Substitutions in a minibinder against a deazaflavin-dependent oxidoreductase

The target, a nitroreductase family deazaflavin-dependent oxidoreductase from Actinomycetes: MQVARAIATVNKYVTNRVQGLWAWLIPPWAVVHHTGRTSGRAFRTPIVGFRTPQGFAIPMLYGPESQWVKNLVAAGGGEIQRGGKRYEFTGPRVISSSDITAKGIAGVYTRSAATALVGTIGRAV

The starting minibinder, 64 residues long: MTFKEAQEVYVKGYIGAQKAHKEKDIEKMKKYAREMYQTRNTFGIKVSEEEFVNALIEDILEAQ

Computed backbone of the complex, before any changes:
Amino acid sequence: MQVARAIATVNKYVTNRVQGLWAWLIPPWAVVHHTGRTSGRAFRTPIVGFRTPQGFAIPMLYGPESQWVKNLVAAGGGEIQRGGKRYEFTGPRVISSSDITAKGIAGVYTRSAATALVGTIGRAV
Amino acid sequence: MTFKEAQEVYVKGYIGAQKAHKEKDIEKMKKYAREMYQTRNTFGIKVSEEEFVNALIEDILEAQ
Repeated sequence: MQVARAIATVNKYVTNRVQGLWAWLIPPWAVVHHTGRTSGRAFRTPIVGFRTPQGFAIPMLYGPESQWVKNLVAAGGGEIQRGGKRYEFTGPRVISSSDITAKGIAGVYTRSAATALVGTIGRAV
Repeated sequence: MTFKEAQEVYVKGYIGAQKAHKEKDIEKMKKYAREMYQTRNTFGIKVSEEEFVNALIEDILEAQ
């Protein structure tokens, strides 16, 4: 748990300082843009995400206590940047990974977490 | 390994596996997928190496 928080802290620093386009063009990676609940600051967090019959699913690989999860839930959404485009992400809810239909690599990441944040991915902006 | 280093390993492996697929070399695809698995702790991947390798190959084949 503490190791996972340390990794998440390094990710936040790297994401905020380095915005390499090549990494975020490769599936399954994307960037979630979220607003700090307290600070109001914009943050960018690398995640993996997949379109599924249940919605756009973001497995909580570091647990539901992650700041990006809390920020998205508090704001009722944010933006997803993937494949060189930005999409509105709305209506986030936590569901059990066992309720998500996913195969291949999407299945690997889904089965690696107990829960996922699922929401509606909108039109590209 | 740092998050950035893990991304580089993962992306290089993915590109290598796609190239091996175009060469119709399944064993080389598996080799690259195993290299990608080295990033598992950084990205929170908790499945076995075999499961990860099979899933990656499945994804590359289905992208055709």

The site has two main parts. An aromatic patch around target W24 and W29 meets binder helices 1 and 2, while a mostly helical stretch from target K103 to S112 meets binder helix 3 and the loop before it. Below, target residues are always identified as such, and all others belong to the binder.

All structures and binding effects here are computed, not measured. Each variant is made from the current lead and compared with it, beginning with the starting design.

1. In the loop, K46 lies against target S112 and makes a backbone hydrogen bond to it, while F52 in helix 3 rests on target I105. What is the binding consequence of K46T+F52I? Prediction: Decline. The drop is large, and the variant cannot be placed reliably on the target. Two shorter, beta-branched side chains may fit this surface poorly, but their effects cannot be separated.

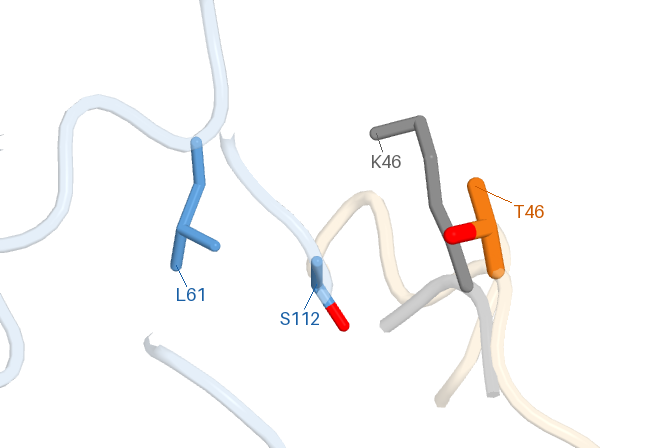
K46T laid onto the earlier pose near target L61 and S112, with the old side chain gray, the new one orange and target residues blue. Throughout, dashed lines are the polar contacts of just the one model drawn; the description keeps to bonds found in a majority of the models.

2. Q7 in helix 1 and F43 in helix 2 both touch target W29. For Q7L+F43N, what is the direction of any change in binding? Prediction: Downward; modelled binding deteriorates. No dependable pose emerges. Putting a small polar amide in place of a phenyl ring could weaken packing against the tryptophan, though Q7L may also contribute.

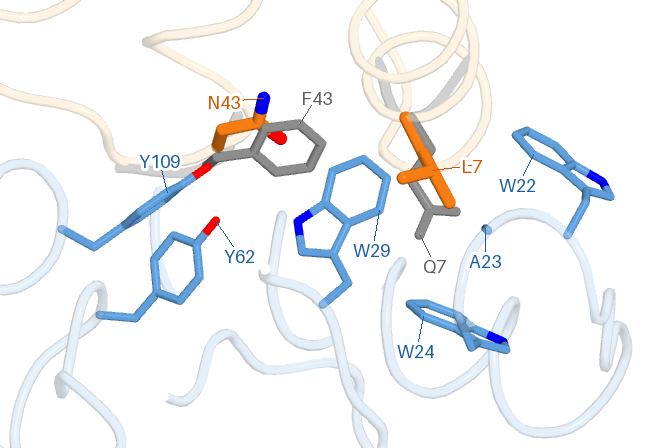
Q7L+F43N overlaid on the earlier pose, with target W24, W29, Y62 and Y109.

3. What is F43L alone likely to do to binding, given that F43 sits against target W29? Prediction: Likely enhance it. L43 keeps that contact, and F52 gains one with target V108. Leucine may preserve the hydrophobic character that asparagine lacks while fitting more easily than phenylalanine. F43L is carried forward in the current lead.

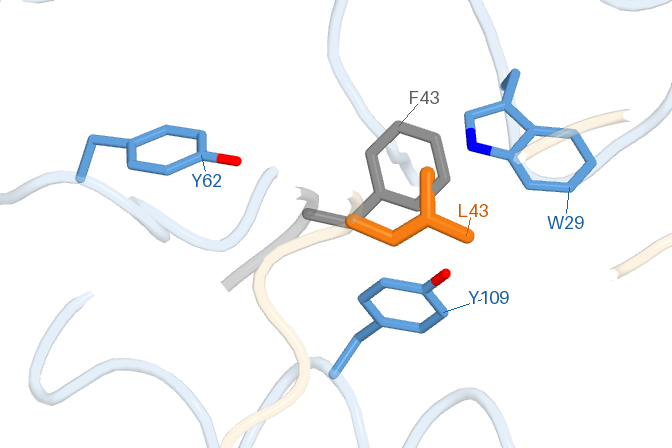
F43L beside target W29, Y62 and Y109.

4. V11 in helix 1 contacts target I26 and W29, whereas N41 in helix 2 has no consistent partner. Which way does affinity move with V11N+N41D? Prediction: Upward. N11 keeps both contacts and adds hydrogen bonds to target W29 and the backbone of target A23. Y10 now touches target P28 and hydrogen-bonds to target Y109, and F3 picks up target P46. D41 stays out of the interface, so the new amide at position 11 is the more plausible cause, although it is not tested alone. Both substitutions join the current lead.

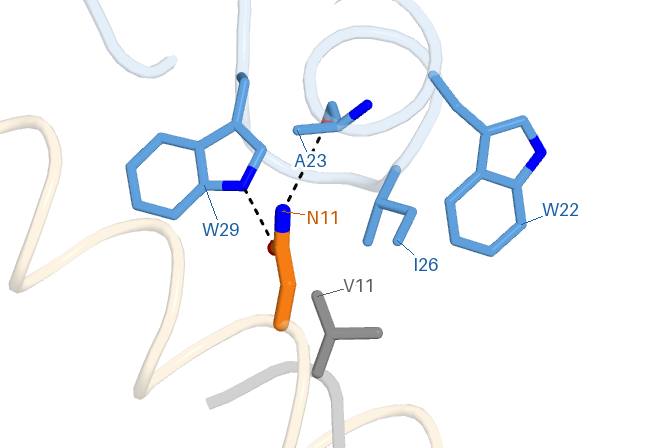
V11N among target W22, A23, I26 and W29.

5. In helix 1, K4 makes no lasting target contact, and Q7 lies against target W24 and W29. Is the effect of K4E+Q7E on affinity positive, negative or null? Prediction: Strongly negative. E7 retains only target W29, and E4 finds no partner. F3 also loses target W24, and N11 loses its bond to target A23. A carboxylate may be costly to bury beside the tryptophans, although the charge reversal at position 4 could matter too.

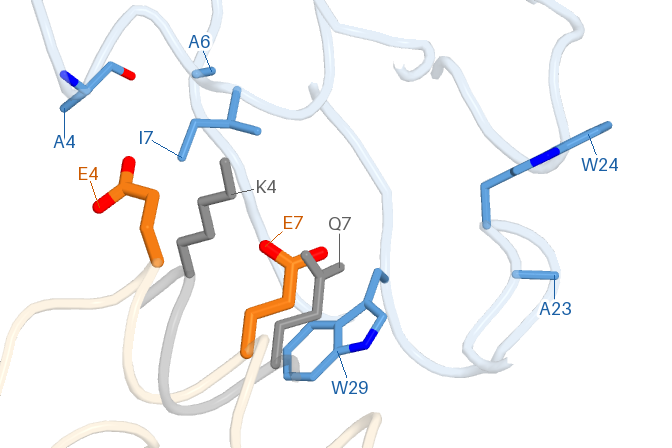
K4E+Q7E with nearby target residues, including A23, W24 and W29.

6. V47 in the loop touches target V108, and E62 in helix 3 forms a salt bridge with target K103. What verdict describes the binding consequence of V47I+E62I? Prediction: Decline, and a steep one. I47 still meets target V108, as F52 now does, but the salt bridge disappears, along with the hydrogen bond from Y10 to target Y109. These polar losses may outweigh the added packing, or the larger I47 may shift the fit.

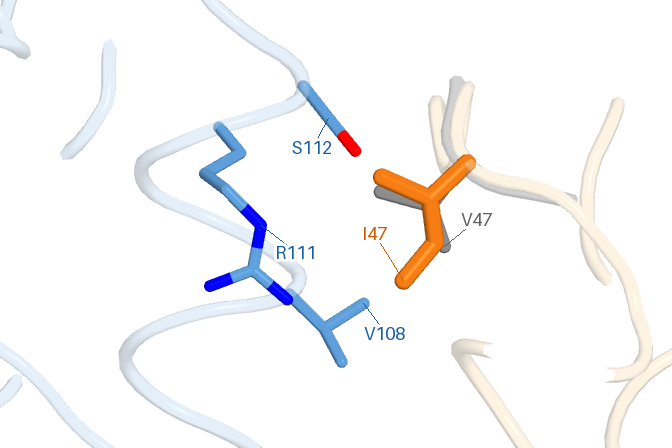
V47I next to target V108, R111 and S112.

7. I45 in the loop rests on target Y109, while E58 in helix 3 only grazes target G104. In which direction, if any, does I45W+E58D change binding? Prediction: Downward; computed binding weakens. W45 contacts target V108 and Y109 and hydrogen-bonds to the latter, and F52 gains target V108. However, Y10 loses its hold on target Y109, K46 stops packing against target S112, and D58 has no steady partner. The bulky indole may make its contacts at its neighbours' expense, though E58D could share responsibility.

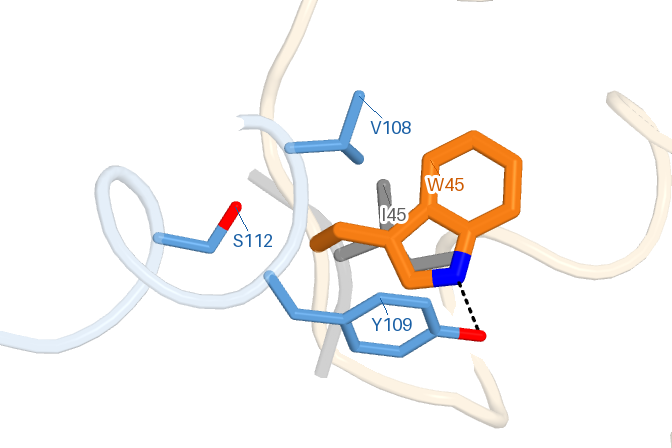
I45W beside target V108, Y109 and S112.

8. Y10 in helix 1 touches target P28, W29 and Y109, with a hydrogen bond to the last. Q18, further along the helix, has no regular contact. What is Y10K+Q18V likely to do to binding? Prediction: Likely enhance it. K10 only brushes target I26, W29 and Y109, and V18 stays clear. Q7 gains target L25 and I45 regains target V108, while N11 loses its links to target A23 and W29. Removing the ring may let the binder settle differently, but the contacts do not clearly explain the gain. Both substitutions enter the current lead.

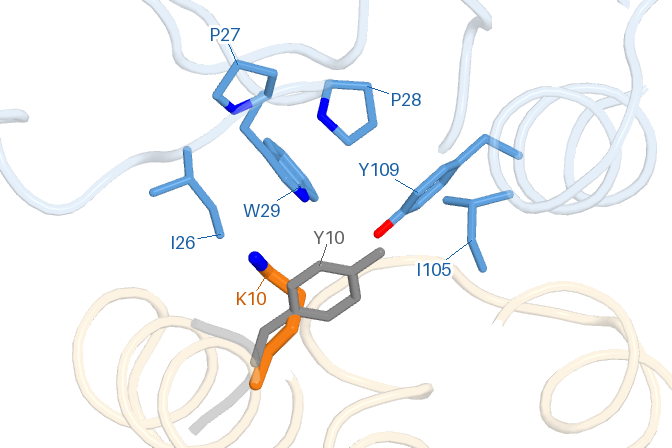
Y10K with surrounding target residues, including I26, P28, W29 and Y109.

9. F3 in helix 1 nestles among target W22, W24, L25, W29 and P46, and A55 in helix 3 sits against target G104. Is the effect of F3G+A55I on affinity positive, negative or null? Prediction: Negative, by a wide margin. The complex has no trustworthy arrangement. Glycine removes the ring that occupies the aromatic patch, and isoleucine may be too large for the close approach to target G104. Either could account for the loss.

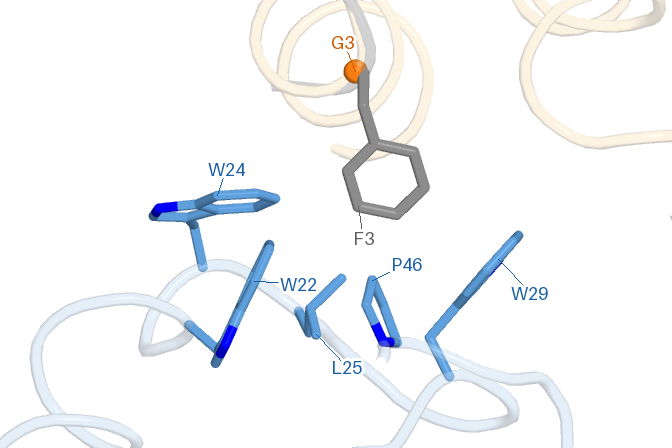
F3G superimposed on the earlier pose amid target W22, W24, L25, W29 and P46.

10. In helix 3, A55 touches target G104, while D59 contacts target G104 and I105 and hydrogen-bonds to the latter's backbone. Which direction does affinity take with A55H+D59T? Prediction: Sharply downward. The binder's placement becomes uncertain. Histidine may crowd the target backbone, and neutral threonine may be a poor replacement for a carboxylate at the start of the target helix.

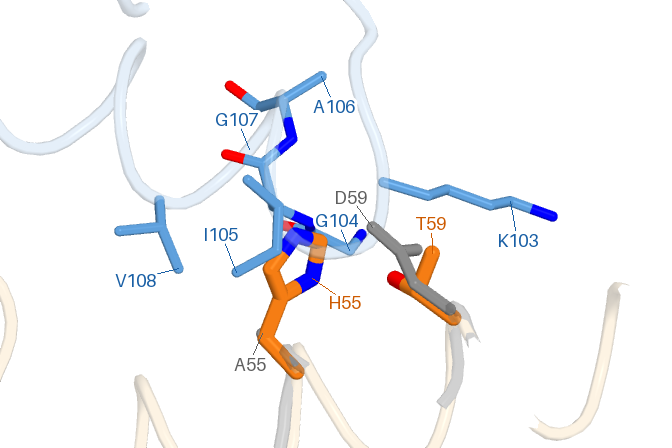
A55H+D59T laid onto the earlier pose along target residues K103 to V108.

11. E51 in helix 3 forms a salt bridge with target R111. What does E51K mean for binding? Prediction: Decline. The loss is large, and no reliable pose remains. Lysine puts a positive charge opposite the arginine, probably turning attraction into repulsion. Because this substitution comes alone, the result can be assigned to position 51.

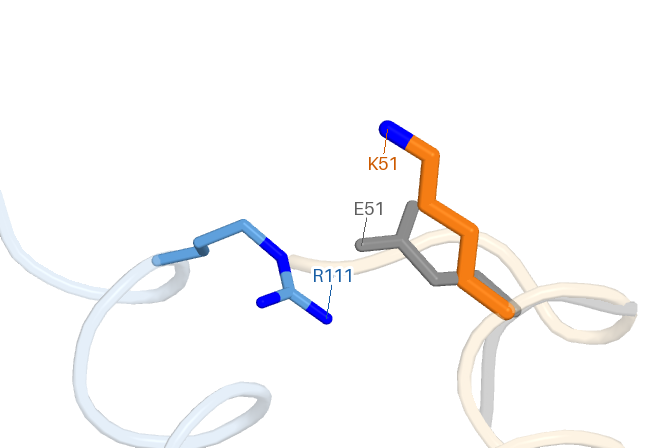
E51K overlaid on the earlier pose beside target R111.

12. F52 and D59 both lie against target I105, and D59 also touches target G104 and bonds to the target backbone. For F52M+D59S, what is the direction of any change in binding? Prediction: Downward; expected binding deteriorates greatly. New contacts cannot be assigned with confidence. Serine can form hydrogen bonds but lacks aspartate's reach and charge, and flexible methionine may pack less firmly than the ring.

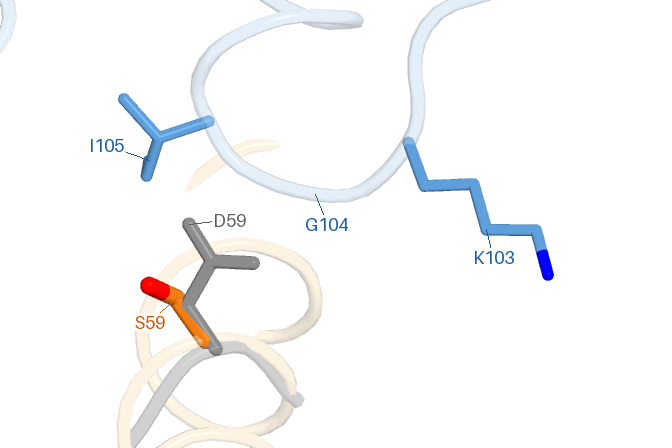
D59S placed on the earlier pose near target K103, G104 and I105.

13. K46 now hydrogen-bonds to the backbone of target L61 as well as engaging target S112, and D59 sits at target G104 and I105. What is K46Y+D59T likely to do to binding? Prediction: Likely diminish it severely. No convincing complex is found. Both variants containing D59T fare badly, which casts suspicion on threonine, but tyrosine could also disrupt the bond to target L61.

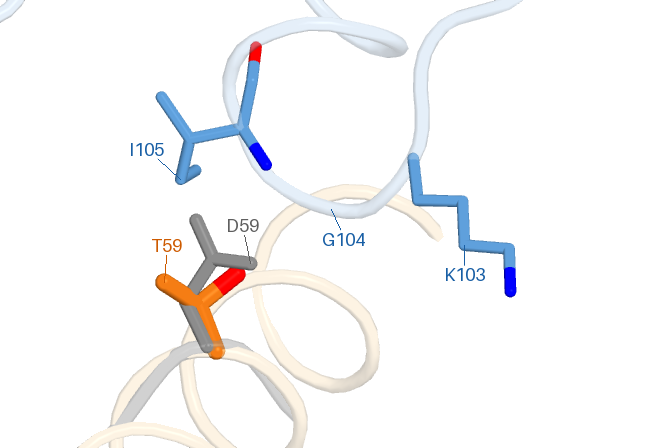
D59T superimposed on the earlier pose with target K103, G104 and I105.

14. D59L changes only the residue that touches target G104 and bonds to the backbone of target I105. Is its effect on affinity positive, negative or null? Prediction: Heavily negative. The variant has no well-defined position on the target. Leucine is branched much like aspartate, but its side chain cannot accept a hydrogen bond. Together with the threonine and serine variants, this suggests that the carboxylate caps the target helix, whose first turn offers free backbone NH groups.

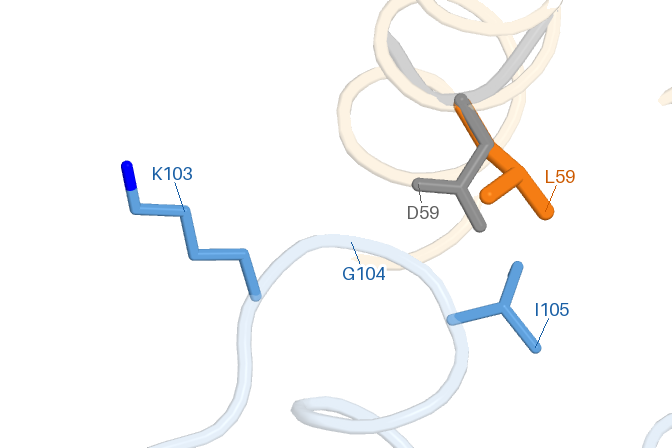
D59L laid onto the earlier pose next to target K103, G104 and I105.

15. Q7 lies against target W24, L25 and W29, while K10 merely skims target I26, W29 and Y109. Which word sums up the binding consequence of Q7E+K10F? Prediction: Decline, and a large one. The pose is too uncertain to read. As in variant 5, glutamate may be unwelcome on the aromatic patch, and restoring a ring at position 10 could also disturb the fit.

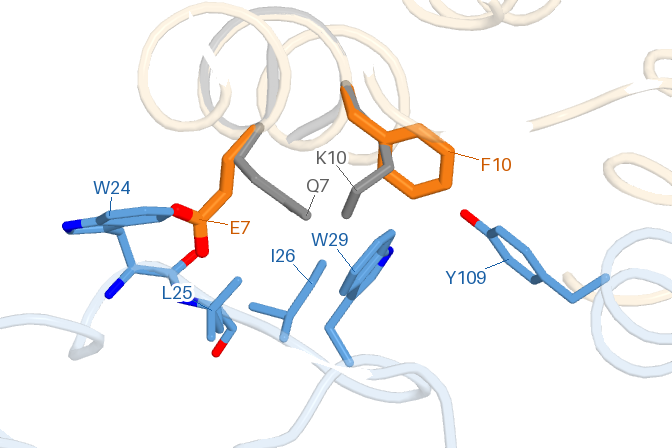
Q7E+K10F overlaid on the earlier pose with target W24, L25, I26, W29 and Y109.

16. I45 reaches from the loop to target V108 and Y109. In which direction, if any, does I45A shift binding? Prediction: Downward; modelled binding becomes far weaker. No secure placement emerges. Alanine probably leaves a gap against these hydrophobic side chains. Since the variant with tryptophan here also falls behind, a medium-sized side chain may fit best.

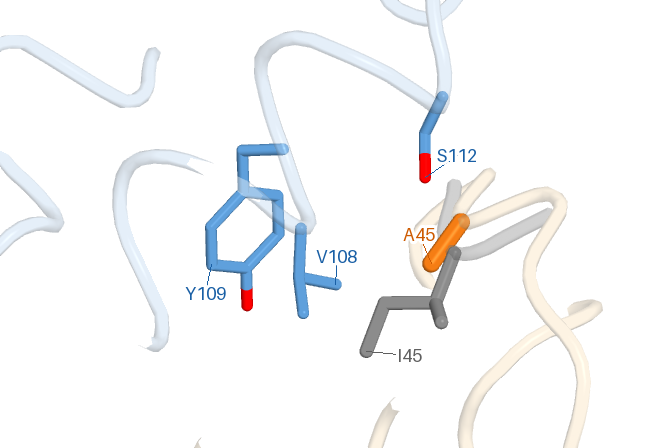
I45A placed on the earlier pose beside target V108, Y109 and S112.

17. E58 has only a glancing contact with target G104. What is E58K likely to do to binding? Prediction: Likely diminish it greatly. The binder can no longer be positioned reliably, which so slight a contact does not explain. The charge reversal might repel target K103 or unsettle binder helix 3, but both ideas are speculative.

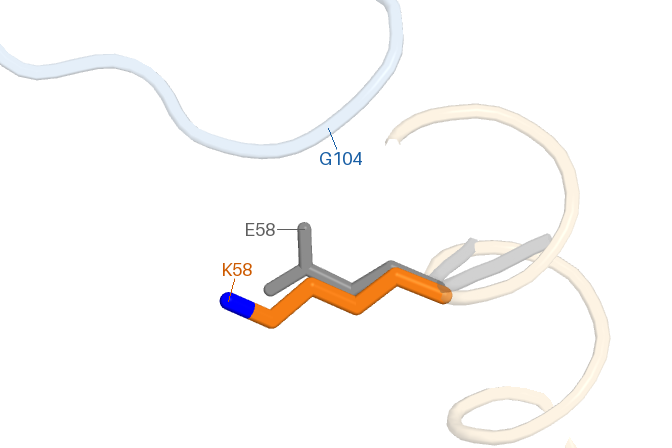
E58K superimposed on the earlier pose near target G104.

18. K46 hydrogen-bonds to target L61 and S112, and E51 pairs with target R111. Where does affinity move with K46L+E51D? Prediction: Far downward. The geometry of the complex is unresolved. Aspartate keeps the charge but may fall short of the arginine, while leucine offers no side-chain hydrogen bond. Neither substitution can be singled out.

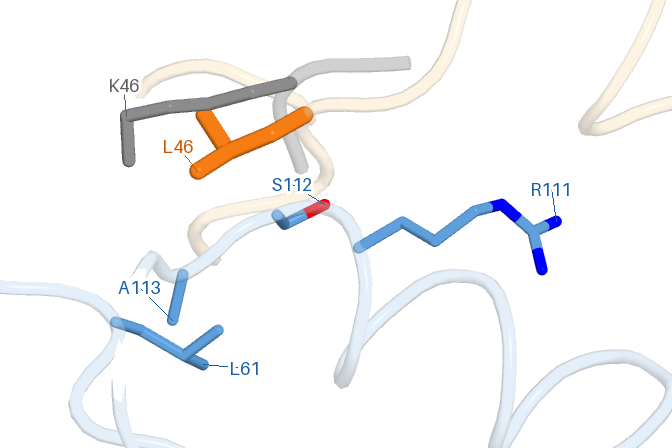
K46L laid onto the earlier pose among target L61, R111, S112 and A113.

19. Q7 rests against target W24, L25 and W29. Is the effect of Q7K on affinity positive, negative or null? Prediction: Strongly negative. There is no dependable pose to inspect. Variants with leucine, glutamate or lysine here all lose ground, suggesting a preference for a neutral polar side chain, though only lysine is tested alone.

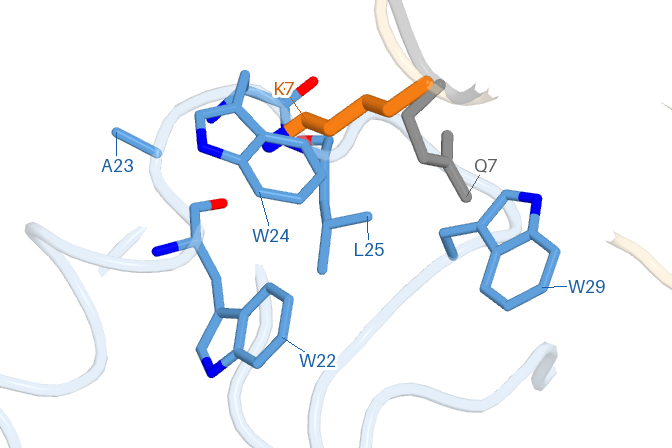
Q7K overlaid on the earlier pose with target W22, A23, W24, L25 and W29.

The best design overall is variant 8, which carries Y10K+V11N+Q18V+N41D+F43L. It is predicted to bind far better than the starting design, and its interface is modelled with confidence.

Its sequence: MTFKEAQEVKNKGYIGAVKAHKEKDIEKMKKYAREMYQTRDTLGIKVSEEEFVNALIEDILEAQ

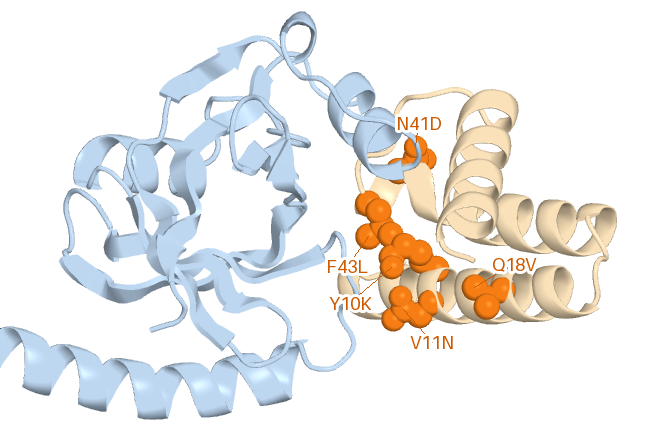
The whole final complex, with the target pale blue, the binder pale orange and the side chains that differ from the start as orange spheres.

At the target's aromatic patch, the predictions favor hydrophobic packing bordered by neutral amides. F3 supplies a ring among the target tryptophans, Q7 lies across target W24, L25 and W29, and N11 touches target I26 and, in the final model, hydrogen-bonds to the backbone of target W24. Leucine at position 43, against target W29, is the only improvement traced to a single substitution.

In the middle of the interface, they favor a medium-sized hydrophobic residue at position 45, against target V108 and Y109, with V47 alongside. T42 and K46 add hydrogen bonds involving the backbone, the first to target Y62 and the second to target L61 and S112. Along helix 3, they favor glutamate at 51 opposite target R111 and aspartate at 59 against the start of the target helix. Between these, F52 and L56 cover target I105 and the small A55 meets target G104, though none of those three is tested alone.

The predictions argue against a charge at position 7, lysine at 51 or 58, loss of the carboxylate at 59 and trimming I45 to alanine. Less directly, through paired substitutions, they also discourage removing the F3 ring, replacing K46 and adding bulk at 45 or 55.